# Designing a minibinder for the EAL domain of MbaA

The target is the EAL domain of MbaA, a biofilm architecture maintenance protein from Vibrio cholerae serotype O1.

Target sequence: RNNIERALRLGLFDQEFNLAYQPYFTCSGKRLVGFEVLLRWQSELLGEVSPEEFIPIAEQTGLFGTIDRWVISKAFQEISTLQAIVKEPIQVSINLSSAELNSLKLAQFIHRQAEQFGVSPAWIDFEITETFAADSQSFPLLHELSRLGYGLTIDDFGSGYTSITQLVQYPVQKIKFDRHFLDTLIATNKQNVIRPLIDLCHSQSMKVTAEGIESETMHQWLADYECDYMQGFYFGYPMSLSEISPWLHASN

The starting binder has 66 residues: MVEVAEYVVVPVAGRPGTWRAFVLYFEKADGELELDVITREFPSEEDARRWARRELRRLRRRRRRR

Structure prediction before any mutation:
Amino acid sequence: RNNIERALRLGLFDQEFNLAYQPYFTCSGKRLVGFEVLLRWQSELLGEVSPEEFIPIAEQTGLFGTIDRWVISKAFQEISTLQAIVKEPIQVSINLSSAELNSLKLAQFIHRQAEQFGVSPAWIDFEITETFAADSQSFPLLHELSRLGYGLTIDDFGSGYTSITQLVQYPVQKIKFDRHFLDTLIATNKQNVIRPLIDLCHSQSMKVTAEGIESETMHQWLADYECDYMQGFYFGYPMSLSEISPWLHASN
Amino acid sequence: MVEVAEYVVVPVAGRPGTWRAFVLYFEKADGELELDVITREFPSEEDARRWARRELRRLRRRRRRR
Repeated sequence: RNNIERALRLGLFDQEFNLAYQPYFTCSGKRLVGFEVLLRWQSELLGEVSPEEFIPIAEQTGLFGTIDRWVISKAFQEISTLQAIVKEPIQVSINLSSAELNSLKLAQFIHRQAEQFGVSPAWIDFEITETFAADSQSFPLLHELSRLGYGLTIDDFGSGYTSITQLVQYPVQKIKFDRHFLDTLIATNKQNVIRPLIDLCHSQSMKVTAEGIESETMHQWLADYECDYMQGFYFGYPMSLSEISPWLHASN
Repeated sequence: MVEVAEYVVVPVAGRPGTWRAFVLYFEKADGELELDVITREFPSEEDARRWARRELRRLRRRRRRR
């Protein structure tokens, strides 16, 4: 822990951080929708450090705001390159941390980066936790990002007590059902809840992504319920930017 | 035990004049928060809201009767 914080404070982000892209697909037809941006860290001092280890430390020590800005800048730079390769519009989803509450400065930074790299806001989706969306301090940031044309997704739905009624008041275009939420419904024999919940999201013009999909059986089940998007190791592992182009050609 | 209860009423796409109520609630069982959803269609928004409010009152009474 102290070694991780010390290594992060060296600020060697360009040298030690890189991005991976996990594809996600339509449930019907298995067409590529886009990628989720994932942060990877190869520390010179510590070797490979998993996000599950270093992200909580960065949040607890106040470092994640700087890391978020690096991720956004790097992702937009790489997305501008990806746009030259991919002919059809894609979504690129970037996670936002709940650690940064100075919301309008972050929105201004994001949009300046989009302008600098020539990235259309329509291609960018920001993923926020249910807890972050429920914090009233986040409201100005979320509204400004939506006003500028960025998409918003609630991640980890079902991890808290936040109501759907509250969430639909926000300018959110997608909700993600994480693996734990889905497993809990299955384990309690309540998978019949999923279809009405998807129907409700659709009535509010929200799309639904299911993550953690491990089998064709689970895929078919979600497709039958008209879930919009899916991701998981069954469909694709995270790839570097350089791996995406060959992967796209092989998929044709 | 019901922890949170709410409702949403929406028009049904493709069927003018039909309204659907969703009543959503969480029940706590063995330390796990479990979502449940009750849904029903009605020929008017008013009927859908009336039903949903009745269901909310029913669920809230269950919470209090431990």

The site comprises a loop, G160 to S163, and helical surfaces including I164, T165 and residues from H180 to Q204. Three binder strands lie against it. Below, residues numbered above 66 belong to the target and the rest to the binder.

All structures and binding outcomes here are computed, not measured. Each mutant is made from the baseline, the best design so far, and compared with it.

## E6R, L24Y and L35R

Problem: What would you expect these mutations to do to binding?

Solution: Expect much weaker binding; no reliable pose emerges. In the baseline, E6 on strand 1 hydrogen-bonds to S163, T165 and the backbone of I164 and T165. L24 on strand 2 rests against I164 and L200, and L35 on strand 3 against F181 and V193. Arginine cannot replace glutamate as an acceptor, and both leucines give way to larger, more polar groups on hydrophobic surfaces. Any of these could be responsible.

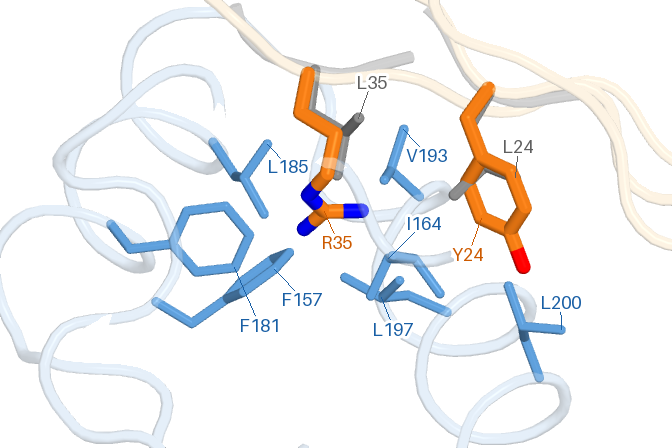
L35R and L24Y near I164, F181, V193 and L200, overlaid on the baseline pose, with old side chains gray, new ones orange and target residues blue. Throughout, dashed lines are the polar contacts of just the one model drawn; the text goes by what most predictions agree on, which may be fewer bonds.

## E6I, F26L and E34M

Problem: Would this mutant be preferred over the baseline?

Solution: No, the baseline is predicted to bind far better, and the mutant cannot be placed with confidence. Isoleucine cannot make E6's side-chain hydrogen bonds, and methionine cannot keep E34's salt bridge to K190. F26 only grazes G160, so the lost polar contacts are the likelier cause.

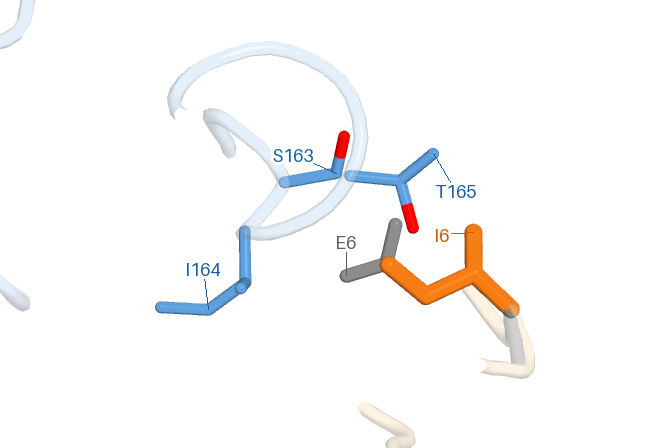
E6I beside S163, I164 and T165, overlaid on the baseline pose.

## R20Y, F22I and L33S

Problem: Predict the direction in which these mutations shift affinity.

Solution: Downward; predicted affinity drops. On strand 2, Y20 touches P196 and D199 but lacks arginine's salt bridge to D199. The smaller I22 keeps P196 and L200 but no longer reaches D199, while S33 touches Y161. The binder shifts, gaining some contacts but separating L24 from L200 and L35 from V193. The lost charge pair and hydrophobic packing plausibly outweigh the gains.

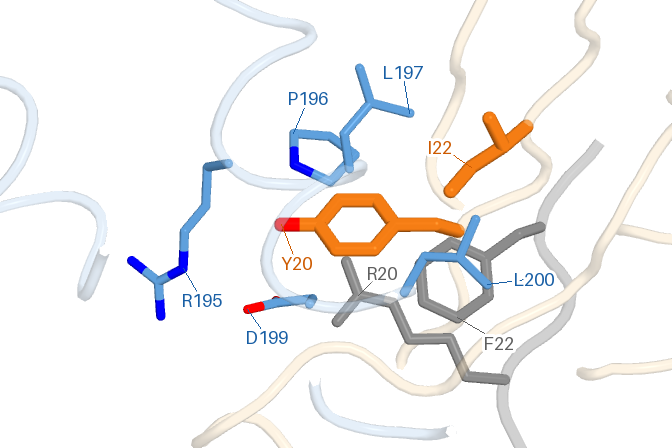
F22I and R20Y near P196, D199 and L200.

## V10E, R20K and E32R

Problem: Does this mutant belong under stronger binder, weaker binder or no change?

Solution: Much weaker binder, by prediction, with no dependable pose. V10 sits against S203, and a glutamate there might be repelled by nearby D199. Lysine keeps R20's charge but has less reach for pairing with D199. E32 only brushes H180 and T184, so its contacts explain little.

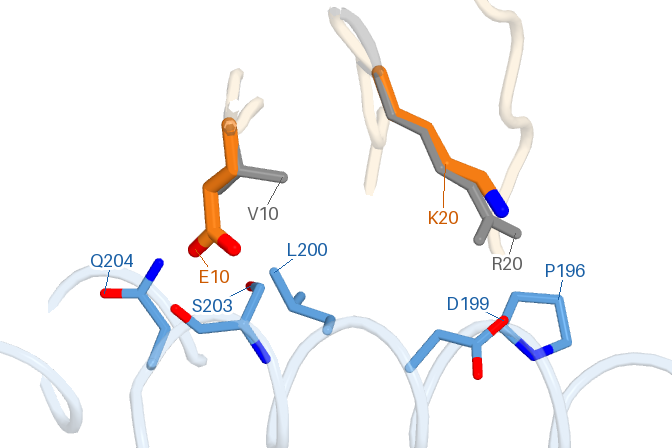
V10E and R20K near D199, L200 and S203, overlaid on the baseline pose.

## E6W, K28Q and L35R

Problem: What would you expect from testing this mutant against the target?

Solution: Expect far weaker binding, with the pose unresolved. Tryptophan puts a bulky ring where E6 accepts hydrogen bonds, and arginine again brings charge to L35's place against F181 and V193. Either seems more costly than changing K28, which hardly meets Y161.

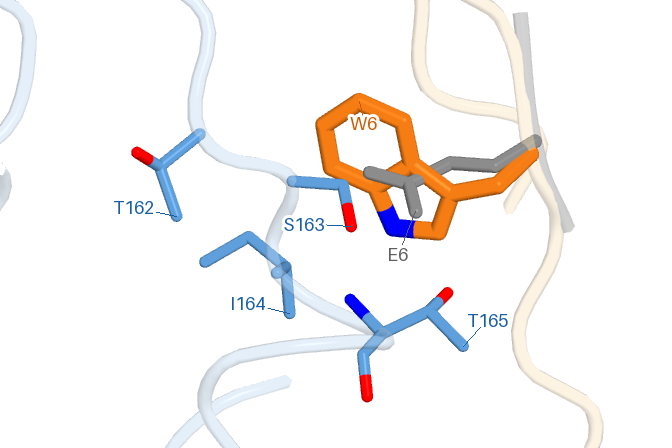
E6W beside target residues T162 to T165, overlaid on the baseline pose.

## E27W, L35M and V37F

Problem: Is this mutant favored over the baseline?

Solution: No, the baseline's predicted binding is far better; the mutant finds no convincing pose. E27 has no stable target contact. L35 and V37 both lean on V193, and V37 also meets P196. Their replacements are hydrophobic too, so shape may be the trouble: methionine is unbranched and flexible, and phenylalanine much larger than valine.

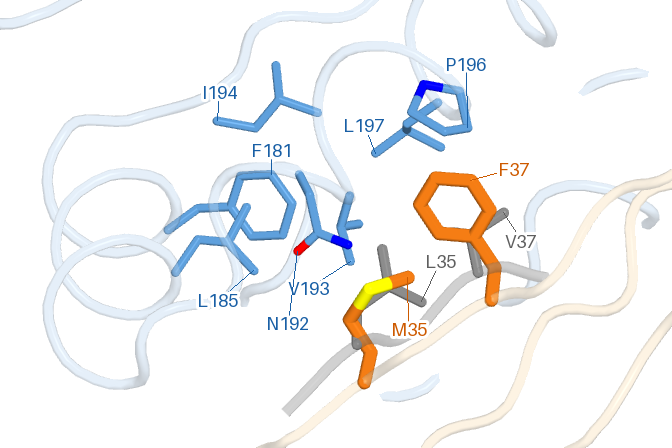
L35M and V37F near F181, V193 and P196, overlaid on the baseline pose.

## V4A, E34L and V37I

Problem: Which way do these mutations move affinity?

Solution: Upward; predicted affinity rises, and this mutant becomes the baseline. Isoleucine adds one carbon at position 37, keeping V193 and P196 while reaching L197. A4 still touches Y161, which now also hydrogen-bonds to E3 and meets F26. L34 stays against T188 without the salt bridge to K190, so that pairing appears dispensable. Better hydrophobic filling may explain the gain, though no mutation is isolated.

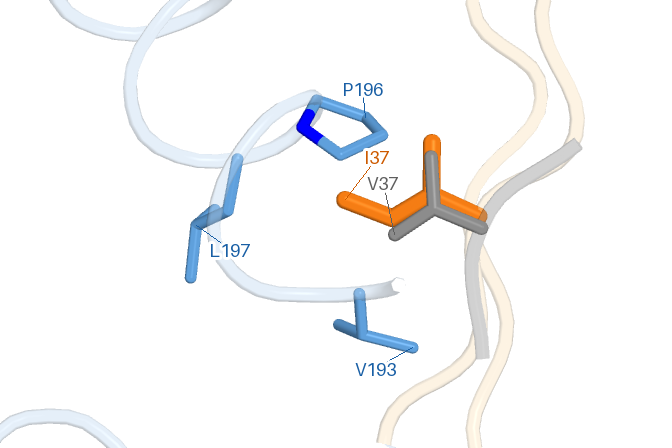
V37I with V193, P196 and L197.

## E6R, F26Y and E32V

Problem: Sort this mutant as a stronger binder, a weaker binder or unchanged.

Solution: Weaker binder, as modelled. R6 loses glutamate's hydrogen bonds and only skims S163 and T165. Y26 keeps Y161 and adds a hydrogen bond to the G160 backbone, while position 32 remains marginal at T184. The gain at 26 apparently cannot offset the loss at 6.

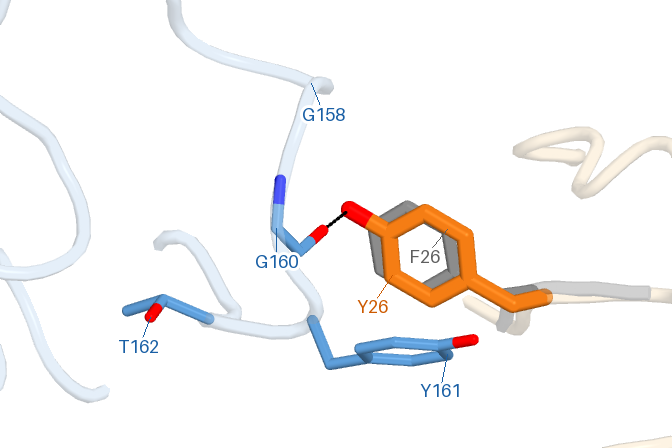
F26Y near G160, Y161 and T162.

## E3D, D36F and I37G

Problem: What should happen to binding with these mutations?

Solution: Expect a large drop, with no trustworthy pose. Glycine removes the side chain covering V193, P196 and L197 and tends to destabilize strands. Phenylalanine cannot keep D36's salt bridge to K190, and the shorter D3 may fall short of E3's hydrogen-bond partner, Y161.

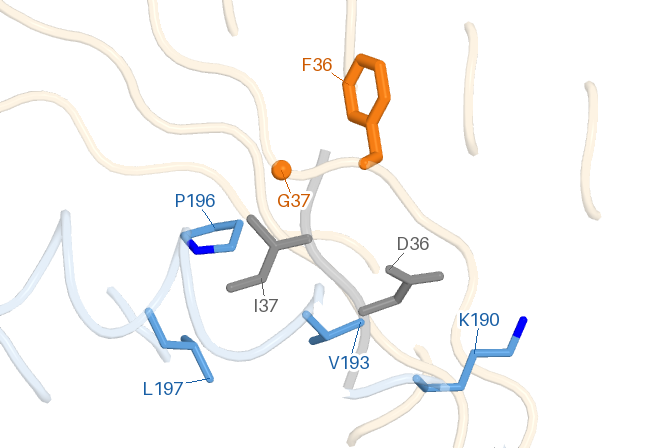
I37G and D36F near K190, V193, P196 and L197.

## R20D, L24M and L33A

Problem: Would you choose this mutant over the baseline?

Solution: No, it is predicted to bind far worse and has no settled pose. R20D turns attraction to D199 into likely repulsion. M24 changes the shape presented to L200, and A33 removes most of the side chain lying against G160 and Y161.

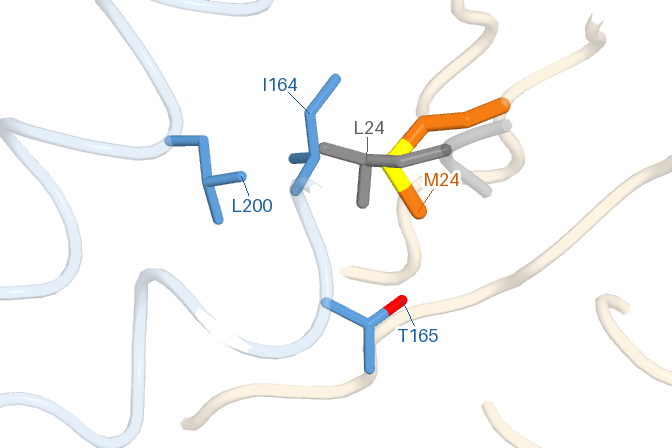
L24M near I164, T165 and L200.

## E3Y, R20P and L35D

Problem: Predict the direction of the affinity change.

Solution: Sharply downward, in the computation. Y3 and P20 lose their contacts with Y161 and D199, and proline is poorly suited to a strand. D35 leaves F181, V193 and L197 for a salt bridge with K190. The binder moves, bringing V10 to V168 and Q204, but these new contacts seem a poor trade for the hydrophobic patch.

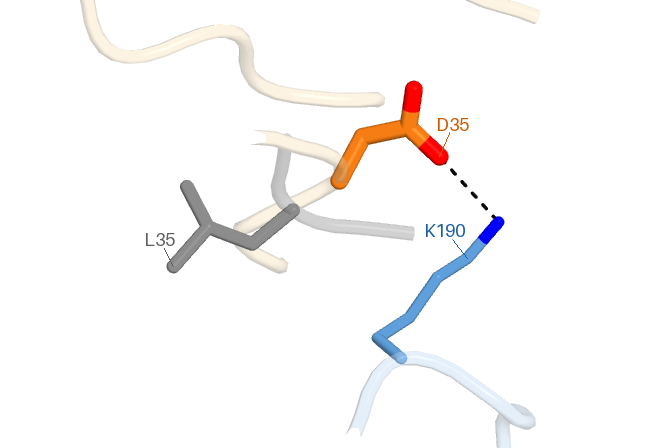
L35D with K190, the baseline binder overlaid on the new pose.

## E3M, E6Q and E27T

Problem: Which bin fits this mutant: stronger, weaker or unchanged?

Solution: Much weaker, by prediction. M3 touches Y161 without hydrogen-bonding to it, and T27 loses the salt bridge that E27 makes to K190 in this baseline. Q6 still hydrogen-bonds to S163 and the backbone of I164 and T165, but not to the T165 side chain. Losing negative charge may matter, although the contacts do not fully explain so large a drop.

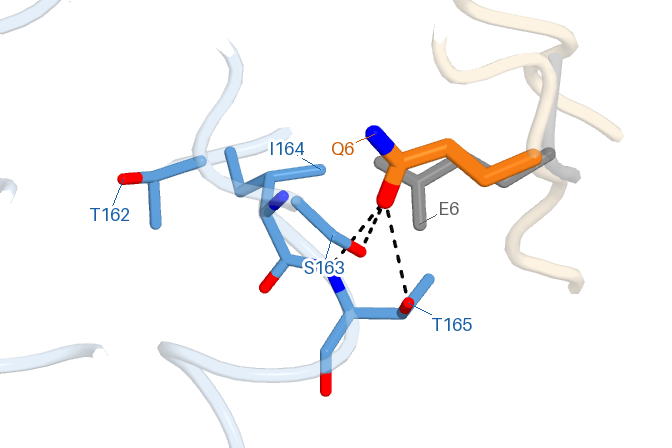
E6Q beside target residues T162 to T165.

## E6F, V8I and L33V

Problem: What would you expect of this mutant's binding?

Solution: Expect it to be far weaker. The binder is displaced: F6 leaves its polar partners and just grazes K190, I8 moves from L200 to T184 and L185, and V33 loses G160 and Y161. E3 and R20 lose target contacts too. This fits the idea that E6 helps hold the strands in position, though the other mutations may contribute.

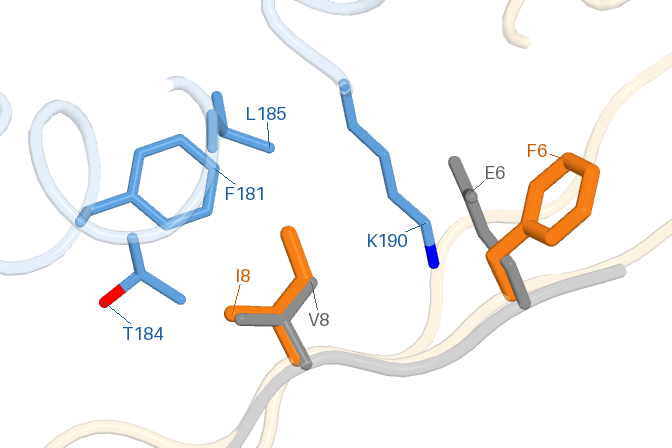
E6F and V8I near T184, L185 and K190, the baseline binder overlaid on the new pose.

## E6D, V10L and R20L

Problem: Does this mutant engage the target better than the baseline?

Solution: No, the baseline is far ahead in predicted binding, and the mutant's pose is uncertain. Aspartate keeps E6's charge but may be too short for its hydrogen bonds. L20 cannot form a salt bridge with D199, and L10 adds bulk against S203.

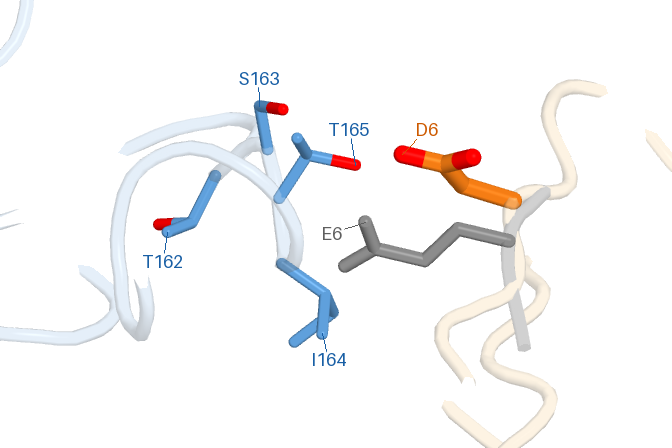
E6D beside target residues T162 to T165.

## A4I, F22W and L35M

Problem: In which direction does affinity shift?

Solution: Steeply downward, as predicted, without a reliable pose. I4 enlarges the side chain against Y161, and W22 may crowd the surface that F22 covers at P196, D199 and L200. M35 again replaces the leucine against F181, V193 and L197. Keeping hydrophobic character appears insufficient when shape changes.

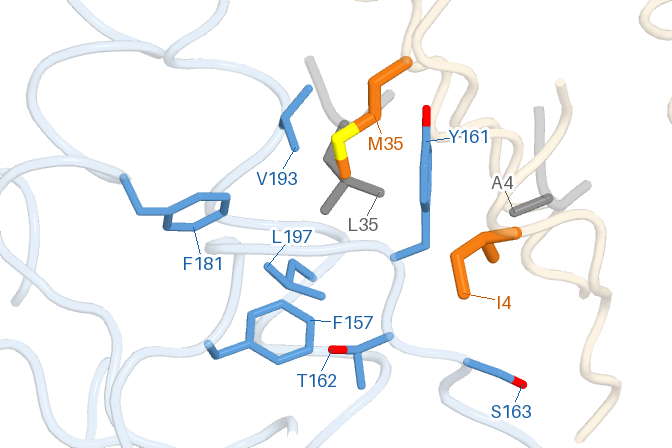
L35M and A4I near Y161, F181, V193 and L197, overlaid on the baseline pose.

## F26W, K28R and P43D

Problem: Classify this mutant as stronger, weaker or unchanged.

Solution: Stronger binder, by prediction, and it becomes the baseline. The broader W26 ring keeps Y161 and extends to T162, while E6 gains contact with I164. R28 gives up lysine's faint touch on Y161, and position 43, in a loop, has no lasting target contact either way. Tryptophan is the likeliest contributor, though it is not tested alone.

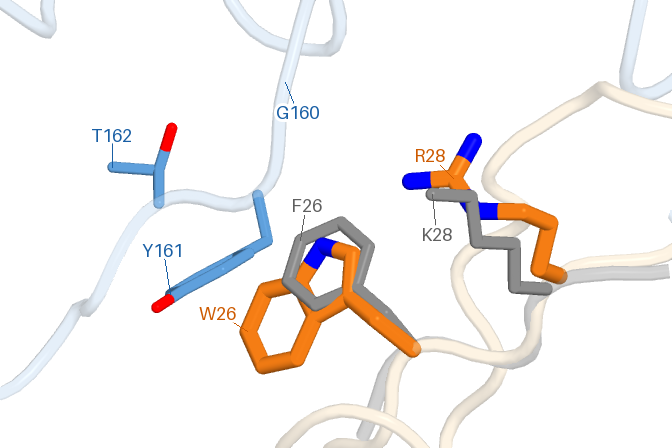
F26W and K28R near G160, Y161 and T162.

## V8M, V10M and L34H

Problem: What would you expect these mutations to do against the target?

Solution: Expect weaker binding. M8 keeps L200 and adds T165, V168 and Q204; M10 keeps S203 and adds L200; H34 stays against T188. These wider contacts do not explain the decline. One possibility is that flexible methionines support the strand less well than valines.

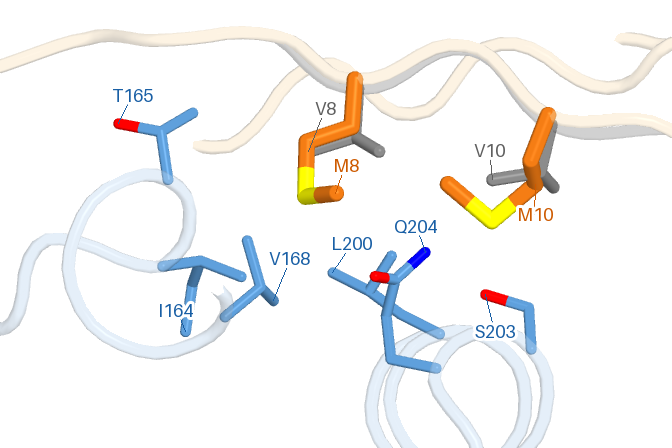
V8M and V10M near T165, V168, L200, S203 and Q204.

## What this target wants from a binder

The best design carries V4A, F26W, K28R, E34L, V37I and P43D. It has a confidently modelled interface and is predicted to bind far better than the start.

Final sequence: MVEAAEYVVVPVAGRPGTWRAFVLYWERADGELLLDIITREFDSEEDARRWARRELRRLRRRRRRR

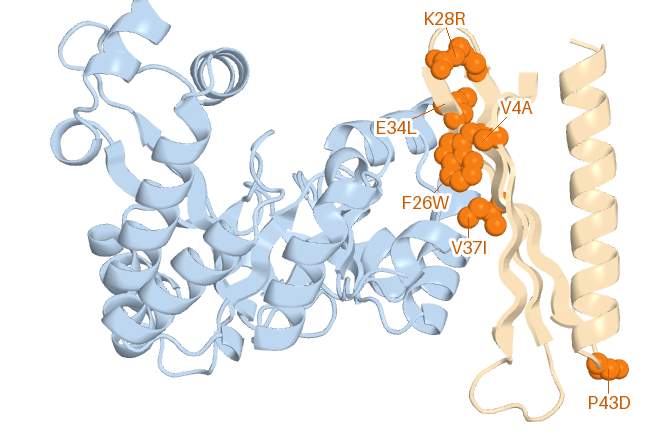
The final complex, with the target pale blue, the binder pale orange and side chains that differ from the start as orange spheres.

The predictions favor a hydrophobic strand face with well-placed charges. E6 hydrogen-bonds along S163 to T165, R20 pairs with D199, and D36 with K190. Every mutant altering position 6, 20 or 35 fares worse, even with conservative replacements, although other mutations always accompany them.

On the target's helices, the predictions favor L35 and I37 over V193 and L197, F22 and L24 against L200, and compact valines at 8 and 10. At the Y161 loop they favor a broad aromatic at 26, with L33 and a small residue at 4. Leucine suits position 34 beside T188.

They argue against charge at 35, glycine or a large ring at 37, and giving up E6 or R20. Extra contacts alone do not ensure better predicted binding.